Client: The surface my antibody Fv covers is a tyrosine-rich stretch of helices and loops on the putative host cell surface-exposed lipoprotein Ltp-like HTH region domain-containing protein from Actinomycetes.

The target sequence is: MKAAVEAEAKEKAEAEEKLAAEAEAKEELESGTTSQQNARRLAENYLEYSAFPRKSLISQLKYEGFSVKDATWALDHMSVDRNAQAAASAKNYLEYTAFSQKSLTEQLIYEGFTPKQATYGVSKTGL

The starting heavy and light chains are: VH: EVQLLESGGGLVQPGGSLRLSCAASGLDDVKYYDTWVRQAPGKGLEWVSGITDFSGITYYADSVKGRFTISRDNSKNTLYLQMNSLRAEDTAVYYCAKRNAFLGYIDYWGQGTLVTVSS VL: DIQMTQSPSSLSASVGDRVTITCRSSQGKKNYVAWYQQKPEKAPQSLIYATRLLVSGVPSRFSGSGSGTDFTLTISNLQPEDFATYYCQQSTLFFSTFGGGTKVEIK

Folding the sequences together gives this model.
């Protein structure tokens, strides 16, 4: 009885320590290097200004000298509603010219939205 | 490494027409809109017209709308500006430029071509 | 239409000076401003994009700042090659607008 109680307590303590270590590792990964944090901050700034698809935003960060690894990390560690961005972009195009549902979807895919995101964005326009 | 080379400028009488060309070479992964910017002698920069890369949406400054037409031949990687009904106030150096599609800044400028509209 | 009001239209300065040029946008929404340098009889050259970011190869004595409607270009430790005309620029999705320009002259 005494040995079984001690074994169970040790097992719980080891499980709690493992969970704490995993939480710290996740927090460290989410903090990122200085370069990764700078890439994320810049990407967040761009998204405040413009609807900016993931693919094109990675290309912009690479053009500015960030590595593919750091740019990818930055976009993976952001909370971004890509569907809302696709919808905003689709609405902006329709303010200036007519599109079919197909051609507007193709335009958004060209810009770097995924087909799912582009389809969603166009569905919000009433076309 | 993107290079832009304008041509087609010259002297023309009021009411006349000219067609400007801009040959582009060297590209990167960044998306651009093609644009024309002009500068009258002793004056500042004035945006004239632009065209989107994929869908070919065209847009114009009010001062040239209805008289100028921007177009693009993708097989030649060449941008055009057809200028009709020219006026003395259209006299300027015309630059073609590559404008970042998402951030709106001009990344590349051509050398410019002079259009003089005079009797 | 967006209007960009740039000031001053000209200024005189000496080598080593710190100069500040301002632009005000008529649009009160989110804005990015770019800055260009132009020397006589040359095409403009890009200096700053997205309000604060230096174009590759531009000296660090150039800096940009601002938000909302008010934007500045600052040149610290002015050099002989910095005597030129400077333009701000803003764009919407399709349209672009330049400021009227600021000529920086040697005193």
């Amino acid at each position: 009885m005494k040995a079984a109680v001690e074994a169970e307590a040790k097992e719980k303590a080891e499980a709690e320590e493992k969970l704490a270590a995993e939480a710290e590792a996740k927090e460290e990964l989410e903090s990122g290097t200085t370069s990764q944090q700078n890439a994320r901050r810049l990407a967040e700034n761009y998204l405040e200004y413009s609807a900016f698809p993931r693919k094109s935003l990675i290309s912009q960060l690479k053009y500015e000298g960030f590595s593919v690894k750091d740019a990818t990390w930055a976009l993976d560690h952001m909370s971004v509603d890509r569907n809302a961005q696709a919808a905003a972009s689709a609405k902006n195009y329709l303010e200036y010219t007519a599109f079919s549902q197909k051609s507007l979807t193709e335009q958004l895919i060209y810009e770097g939205f995924t087909p799912k995101q582009a389809t969603y964005g166009v569905s919000k326009t009433g076309l | 490494e993107v290079q832009l080379l304008e041509s087609g400028g010259g002297l023309v009488q009021p009411g006349g027409s000219l067609r400007l060309s801009c040959a582009a070479s060297g590209l990167d992964d960044v998306k651009y809109y093609d644009t024309w910017v002009r500068q009258a002698p002793g004056k500042g920069l004035e945006w004239v017209s632009g065209i989107t890369d994929f869908s070919g949406i065209t847009y114009y400054a009010d001062s040239v709308k209805g008289r100028f037409t921007i177009s693009r031949d993708n097989s030649k990687n060449t941008l055009y500006l057809q200028m009709n009904s020219l006026r003395a106030e259209d006299t300027a150096v015309y630059y073609c430029a590559k404008r970042n599609a998402f951030l709106g800044y001009i990344d590349y400028w051509g050398q410019g071509t002079l259009v003089t509209v005079s009797s | 239409d967006i209007q960009m009001t740039q000031s001053p239209s000209s200024l005189s300065a000496s080598v080593g000076d710190r100069v500040t040029i301002t632009c005000r946008s008529s649009q009160g929404k989110k804005n990015y401003v770019a800055w260009y340098q132009q020397k006589p009889e040359k095409a403009p050259q890009s200096l700053i994009y997205a309000t604060r970011l230096l174009v590759s190869g531009v000296p660090s004595r150039f800096s940009g700042s601002g938000s909302g409607t008010d934007f500045t270009l600052t040149i610290s430790n002015l050099q002989p090659e910095d005597f030129a005309t400077y333009y701000c620029q803003q764009s919407t999705l399709f349209f672009s607008t330049f400021g009227g320009g600021t000529k920086v002259e040697i005193k």

How do they meet?

Consultant: Every structure and outcome here is a prediction of interface quality, with no experiment behind it. Numbering runs sequentially along each chain, not by an antibody scheme.

Heavy-chain CDR-H3 lies against target Y46, F52, P53 and Q60, while CDR-H2 reaches target Q107 and Y110. The light chain covers target Y46, Y49, Y93 and Y96. Each trial is compared with the parent sequence, meaning the best design up to that point.

Client: What does heavy-chain D107A do?

Consultant: It is predicted to be advantageous and enters the parent sequence. The CDR-H3 aspartate hydrogen-bonds to target Y63, which alanine only grazes. Hydrogen bonds elsewhere, to target Q107, Q60 and E48, also disappear, so the contacts do not explain the gain. Possibly the aspartate's charge costs more to shield from water than its bond repays.

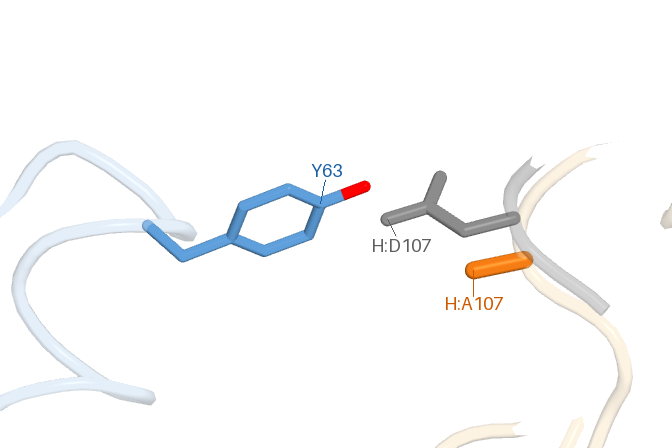
Heavy-chain D107A beside target Y63, with the old side chain in gray, the new one in orange and target residues in blue. The close-ups each come from a single predicted structure, whose polar contacts are dashed; the text counts only contacts that most of the models share.

Client: What about heavy-chain D29Y+F54Q+Y108I with light-chain Y32I?

Consultant: That comes out far behind in the prediction, and the antibody can no longer be placed reliably. In the parent sequence, heavy-chain D29 forms a salt bridge with target K62, heavy-chain F54 rests against target E106, Q107 and Y110, and heavy-chain Y108 bonds to target Y63. Light-chain Y32 lies against target E48 and Y49. A charge and several rings go together, so no single substitution can be blamed.

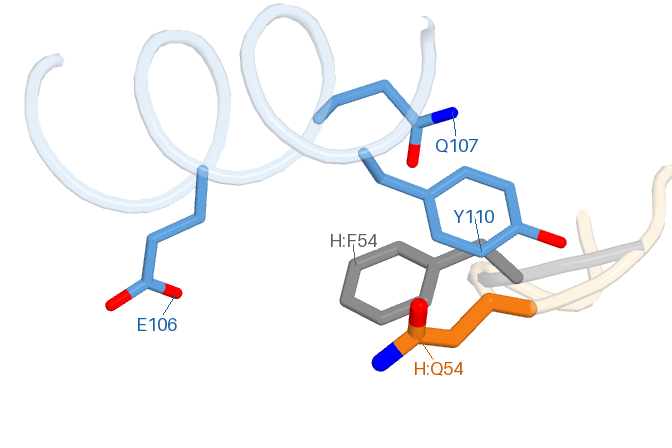
Heavy-chain F54Q with target E106, Q107 and Y110.

Client: And heavy-chain L103S alone?

Consultant: It is predicted to be severely damaging. This CDR-H3 leucine nestles among target Y46, Y49, F52 and Q60, and its backbone bonds to target Y49. With serine, no dependable binding arrangement emerges. I infer that this largely aromatic patch needs nonpolar bulk, which a small hydroxyl side chain cannot supply.

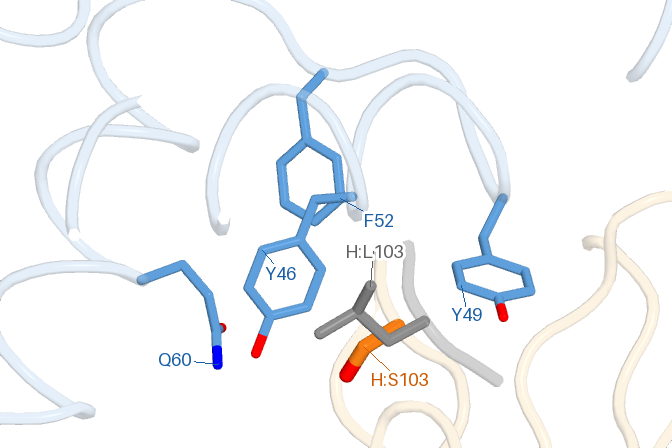
Heavy-chain L103S with target Y46, Y49, F52 and Q60.

Client: How does heavy-chain D29Y+K31N+Y33E with light-chain Y49I fare?

Consultant: The modelled interaction gets much weaker. In CDR-H1, tyrosine at 29 gives up the links to target S59 and K62, and glutamate at 33 loses the bond to target Y93. Asparagine at 31 trades contact with target Y110 and E111 for a bond to target S56. Isoleucine at light-chain 49 loses the tyrosine's bonds to target Y46 and E64. New contacts from heavy-chain S55 and Y105 apparently cannot compensate, though the losses cannot be weighed separately.

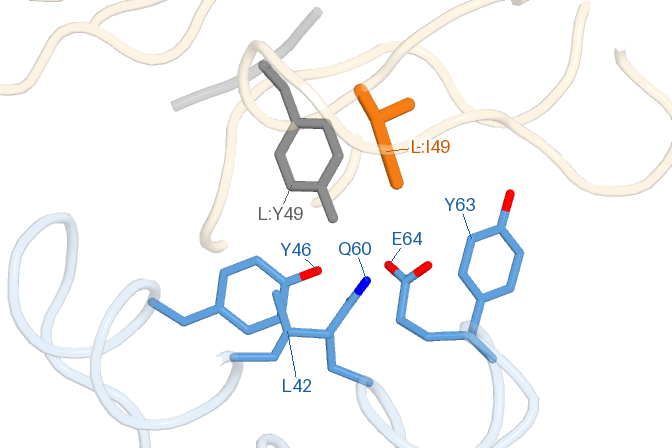
Light-chain Y49I with target L42, Y46, Q60, Y63 and E64.

Client: What happens with light-chain A50Q?

Consultant: The design falls far behind in the prediction. The CDR-L2 alanine just brushes target Y49, and glutamine makes fuller contact, while heavy-chain D29 loses its bond to target S59. Those changes hardly explain so large a drop. Perhaps the longer side chain crowds the tyrosine and shifts the antibody.

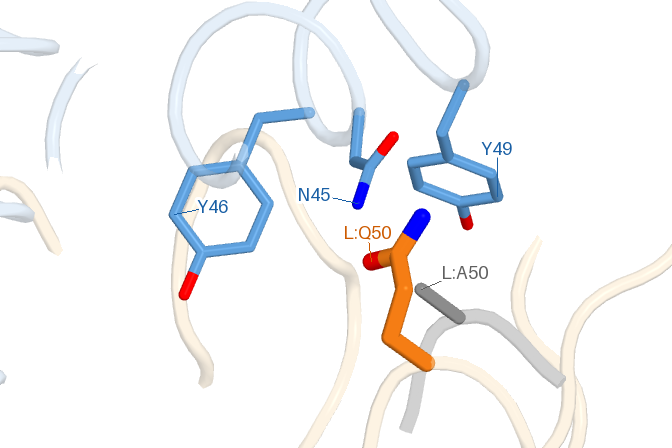
Light-chain A50Q with target N45, Y46 and Y49.

Client: And light-chain Y49F?

Consultant: This is predicted to be tolerated, without displacing the parent sequence. The framework tyrosine leans on target Y46 and hydrogen-bonds to target Y46 and E64. Phenylalanine keeps the ring contact and drops the bonds. Elsewhere, light-chain F94 gains contact with target T97 and heavy-chain Y59 leaves target Y96. The hydroxyl appears dispensable.

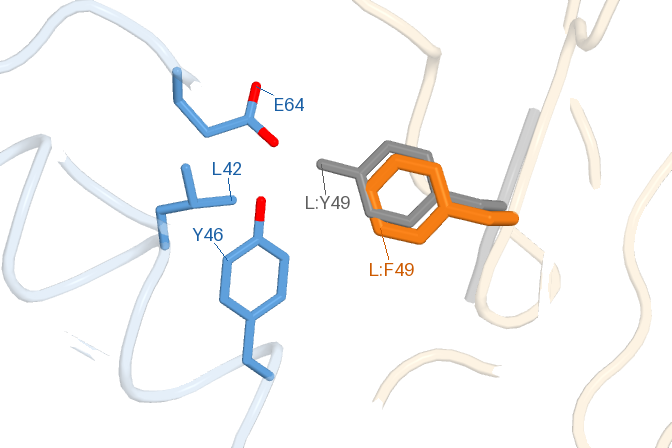
Light-chain Y49F with target L42, Y46 and E64.

Client: What is the outcome for heavy-chain Y108D?

Consultant: The modelled interaction weakens sharply, leaving no trustworthy placement. This tyrosine at the end of CDR-H3 both lies against target Y63 and hydrogen-bonds to it. Aspartate is short and charged, so it probably cannot replace that pairing of rings.

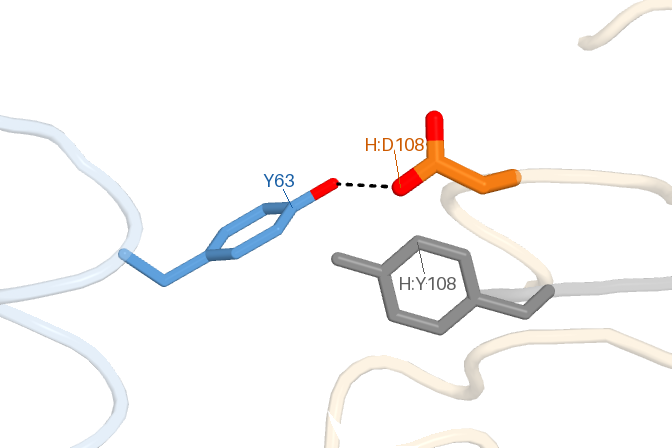
Heavy-chain Y108D with target Y63.

Client: How about heavy-chain K31I?

Consultant: It comes out ahead in the prediction and is carried forward alongside heavy-chain D107A. Both lysine and isoleucine at this CDR-H1 position touch target Y110 and E111, so the partners alone do not explain it. Lysine makes no salt bridge with that glutamate, and a less flexible, nonpolar side chain may sit more favorably against the tyrosine ring.

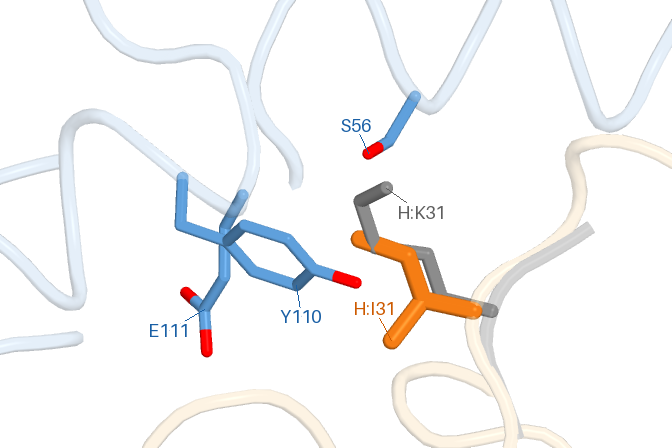
Heavy-chain K31I with target S56, Y110 and E111.

Client: What does heavy-chain F102S do?

Consultant: The substitution is predicted to be heavily damaging. This CDR-H3 phenylalanine spans target F52, P53, S56 and E111. Serine retains the backbone bond to target S50 and contact with target F52, but loses the rest, and heavy-chain Y59 loses its bond to the target Y96 backbone. The ring's broad coverage seems to be what matters.

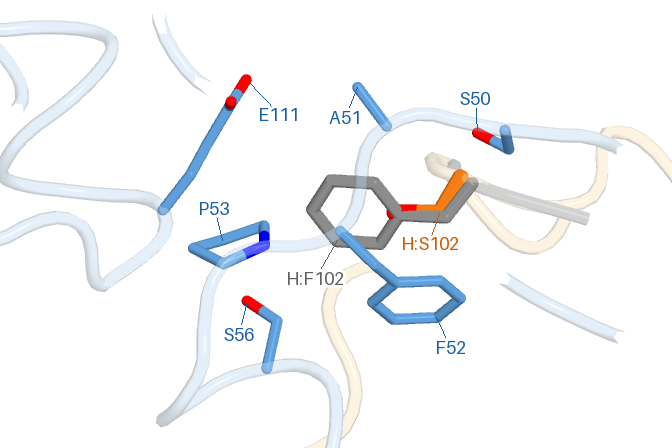
Heavy-chain F102S with target S50, A51, F52, P53, S56 and E111.

Client: And light-chain Y32F?

Consultant: The modelled interaction is essentially unchanged, so the parent sequence stays. Either ring at this CDR-L1 position rests against target Y49. The tyrosine makes no hydrogen bond to the target in the current parent sequence, which probably explains why removing its hydroxyl costs little.

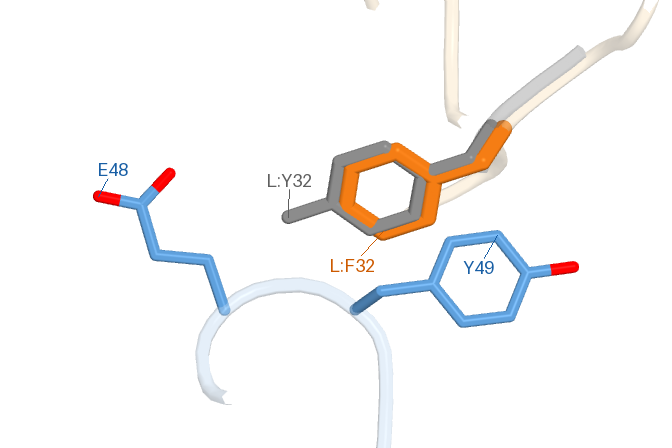
Light-chain Y32F with target E48 and Y49.

Client: What about heavy-chain S55Q?

Consultant: It comes out level in the prediction and is not kept. The CDR-H2 serine bonds to target Q107, whereas the longer glutamine reaches the backbone of target S103. Heavy-chain Y59 also loses its bond to target Y96. One polar partner seems able to stand in for another here.

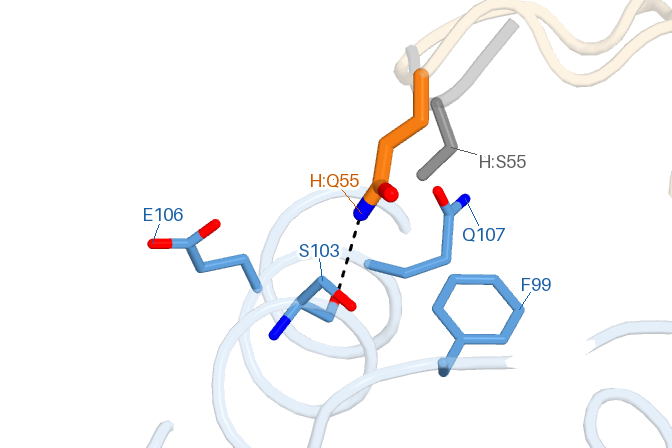
Heavy-chain S55Q with target F99, S103, E106 and Q107.

Client: How does light-chain S91G fare?

Consultant: It is predicted to be tolerated, with no gain to carry forward. Neither serine nor glycine at this CDR-L3 position keeps a lasting contact with the target, so there appears to be little to lose.

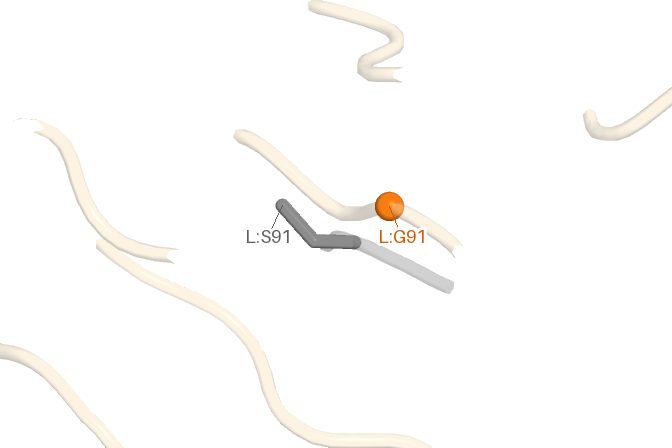
Light-chain S91G, with no target residue close enough to be drawn.

Client: What about heavy-chain D29S+F54D with light-chain Y49F+F94V?

Consultant: Together they are predicted to be very damaging, and the complex has no reliable arrangement. Serine at heavy-chain 29 removes the charge that pairs with target K62. Aspartate at heavy-chain 54 replaces a ring beside target Y110 and could repel target E106. Valine at light-chain 94 shrinks the side chain covering target Y93, Y96 and T97. Light-chain Y49F is tolerated alone in an earlier parent sequence, so suspicion falls on the others, without singling one out.

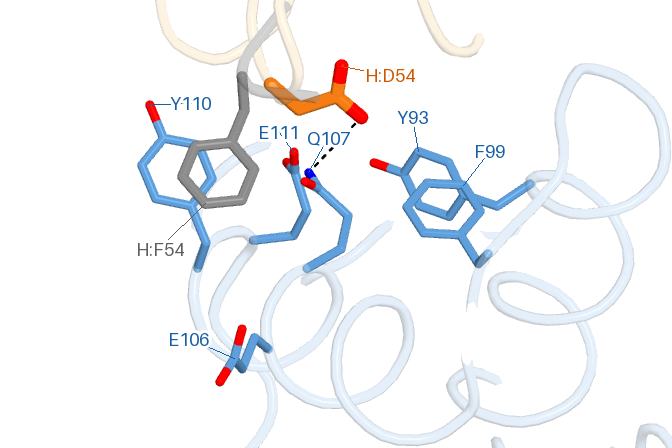
Heavy-chain F54D with target Y93, F99, E106, Q107, Y110 and E111.

Client: And light-chain Y32N?

Consultant: The modelled interaction holds about steady, and the parent sequence remains. Asparagine still touches target Y49, while heavy-chain Y105 gains a bond to target Q60 and light-chain L53 gains contact with target L42. Since phenylalanine is also tolerated, this position seems to require neither the tyrosine's hydroxyl nor its ring.

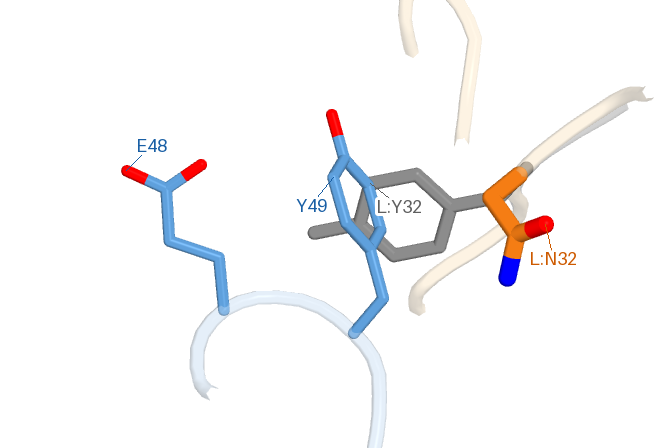
Light-chain Y32N with target E48 and Y49.

Client: What happens with heavy-chain N100I and light-chain Y32F+L53F+L93M?

Consultant: The combination lands far behind in the prediction. Isoleucine at heavy-chain 100 cannot make the asparagine's bond to target Q60. In the light chain, F32 adds contact with target Y46, F53 shifts from target N45 and Y46 to L42, and M93 loses target Y96. Heavy-chain V30 and Y108 also leave target Y63, although light-chain Y49 picks it up. Light-chain Y32F is tolerated alone, so the cause probably lies among the other substitutions or in their combination.

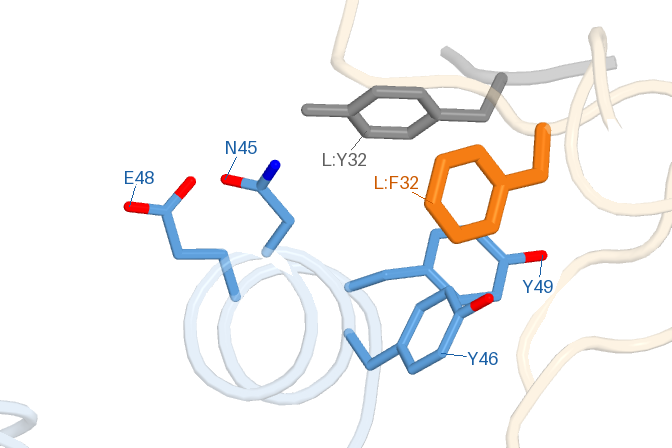
Light-chain Y32F with target N45, Y46, E48 and Y49.

Client: What does heavy-chain F102L do?

Consultant: The modelled interaction gets weaker, though less drastically than with serine. Leucine keeps the backbone bond to target S50 and contact with target F52, but loses target P53, S56 and E111. Its nonpolar bulk may recover part of the phenylalanine's contribution without matching the reach of the flat ring.

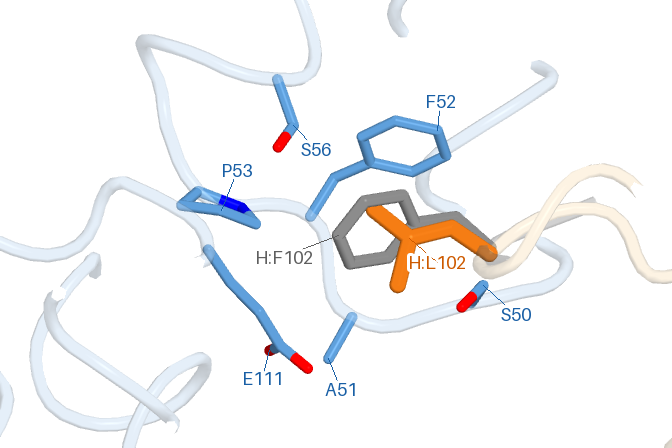
Heavy-chain F102L with target S50, A51, F52, P53, S56 and E111.

Client: And heavy-chain D53E+A101L+G104Y with light-chain R52K?

Consultant: This set is predicted to be advantageous and joins the parent sequence. Glutamate at heavy-chain 53 preserves the aspartate's bond and contact with target Y110. In CDR-H3, two positions without stable target contacts gain them: L101 meets target E111, and Y104 bonds to target N92. Light-chain K52 gives up the arginine's bond to target N45 and salt bridge with target E48, and heavy-chain Y33 loses its bond to target Y93. The added CDR-H3 contacts may outweigh these losses, but no substitution is isolated.

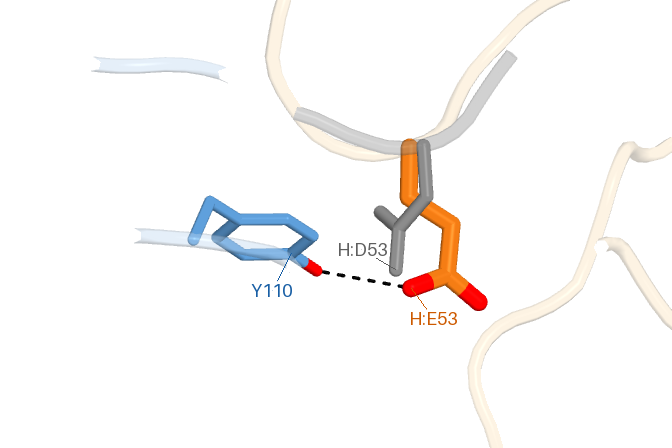
Heavy-chain D53E with target Y110.

Client: Which design is best overall?

Consultant: The one carrying heavy-chain K31I+D53E+A101L+G104Y+D107A and light-chain R52K. It comes out far ahead of the start in the prediction, with a confidently modelled interface.

Its sequences are: VH: EVQLLESGGGLVQPGGSLRLSCAASGLDDVIYYDTWVRQAPGKGLEWVSGITEFSGITYYADSVKGRFTISRDNSKNTLYLQMNSLRAEDTAVYYCAKRNLFLYYIAYWGQGTLVTVSS VL: DIQMTQSPSSLSASVGDRVTITCRSSQGKKNYVAWYQQKPEKAPQSLIYATKLLVSGVPSRFSGSGSGTDFTLTISNLQPEDFATYYCQQSTLFFSTFGGGTKVEIK

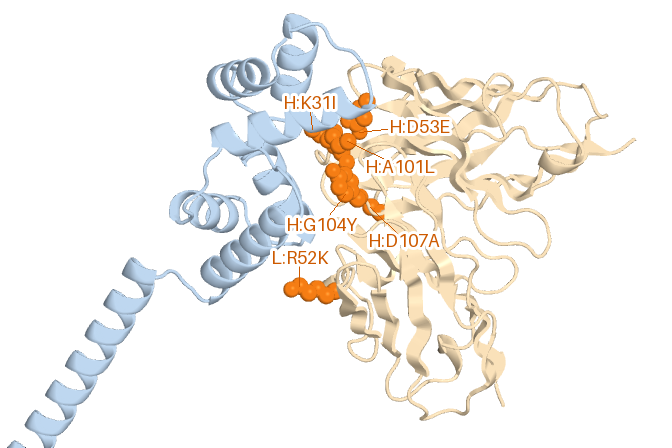
The final complex, with the target in pale blue, the binder in pale orange and side chains that differ from the start as orange spheres.

Client: So what does this target want from a binder?

Consultant: The predictions favor nonpolar and aromatic side chains against its exposed rings. The clearest cases are in the heavy chain: phenylalanine at 102 across target F52 and P53, leucine at 103 between target Y46 and F52, and tyrosine at 108 against target Y63. They also prefer isoleucine to lysine at heavy-chain 31, and alanine to aspartate at heavy-chain 107.

Evidence from combined substitutions is less certain. It favors keeping heavy-chain D29 for target K62, heavy-chain N100 for target Q60, heavy-chain F54 for target Y110, and light-chain L93 and F94 for target Y93 and Y96. It also supports heavy-chain L101 and Y104 as part of their set.

Light-chain 32 and 91 and heavy-chain 55 allow some variation, and light-chain 49 can spare its hydroxyl. The predictions argue against shrinking heavy-chain 102 or 103, putting aspartate at heavy-chain 108, or enlarging light-chain A50 to glutamine beside target Y49.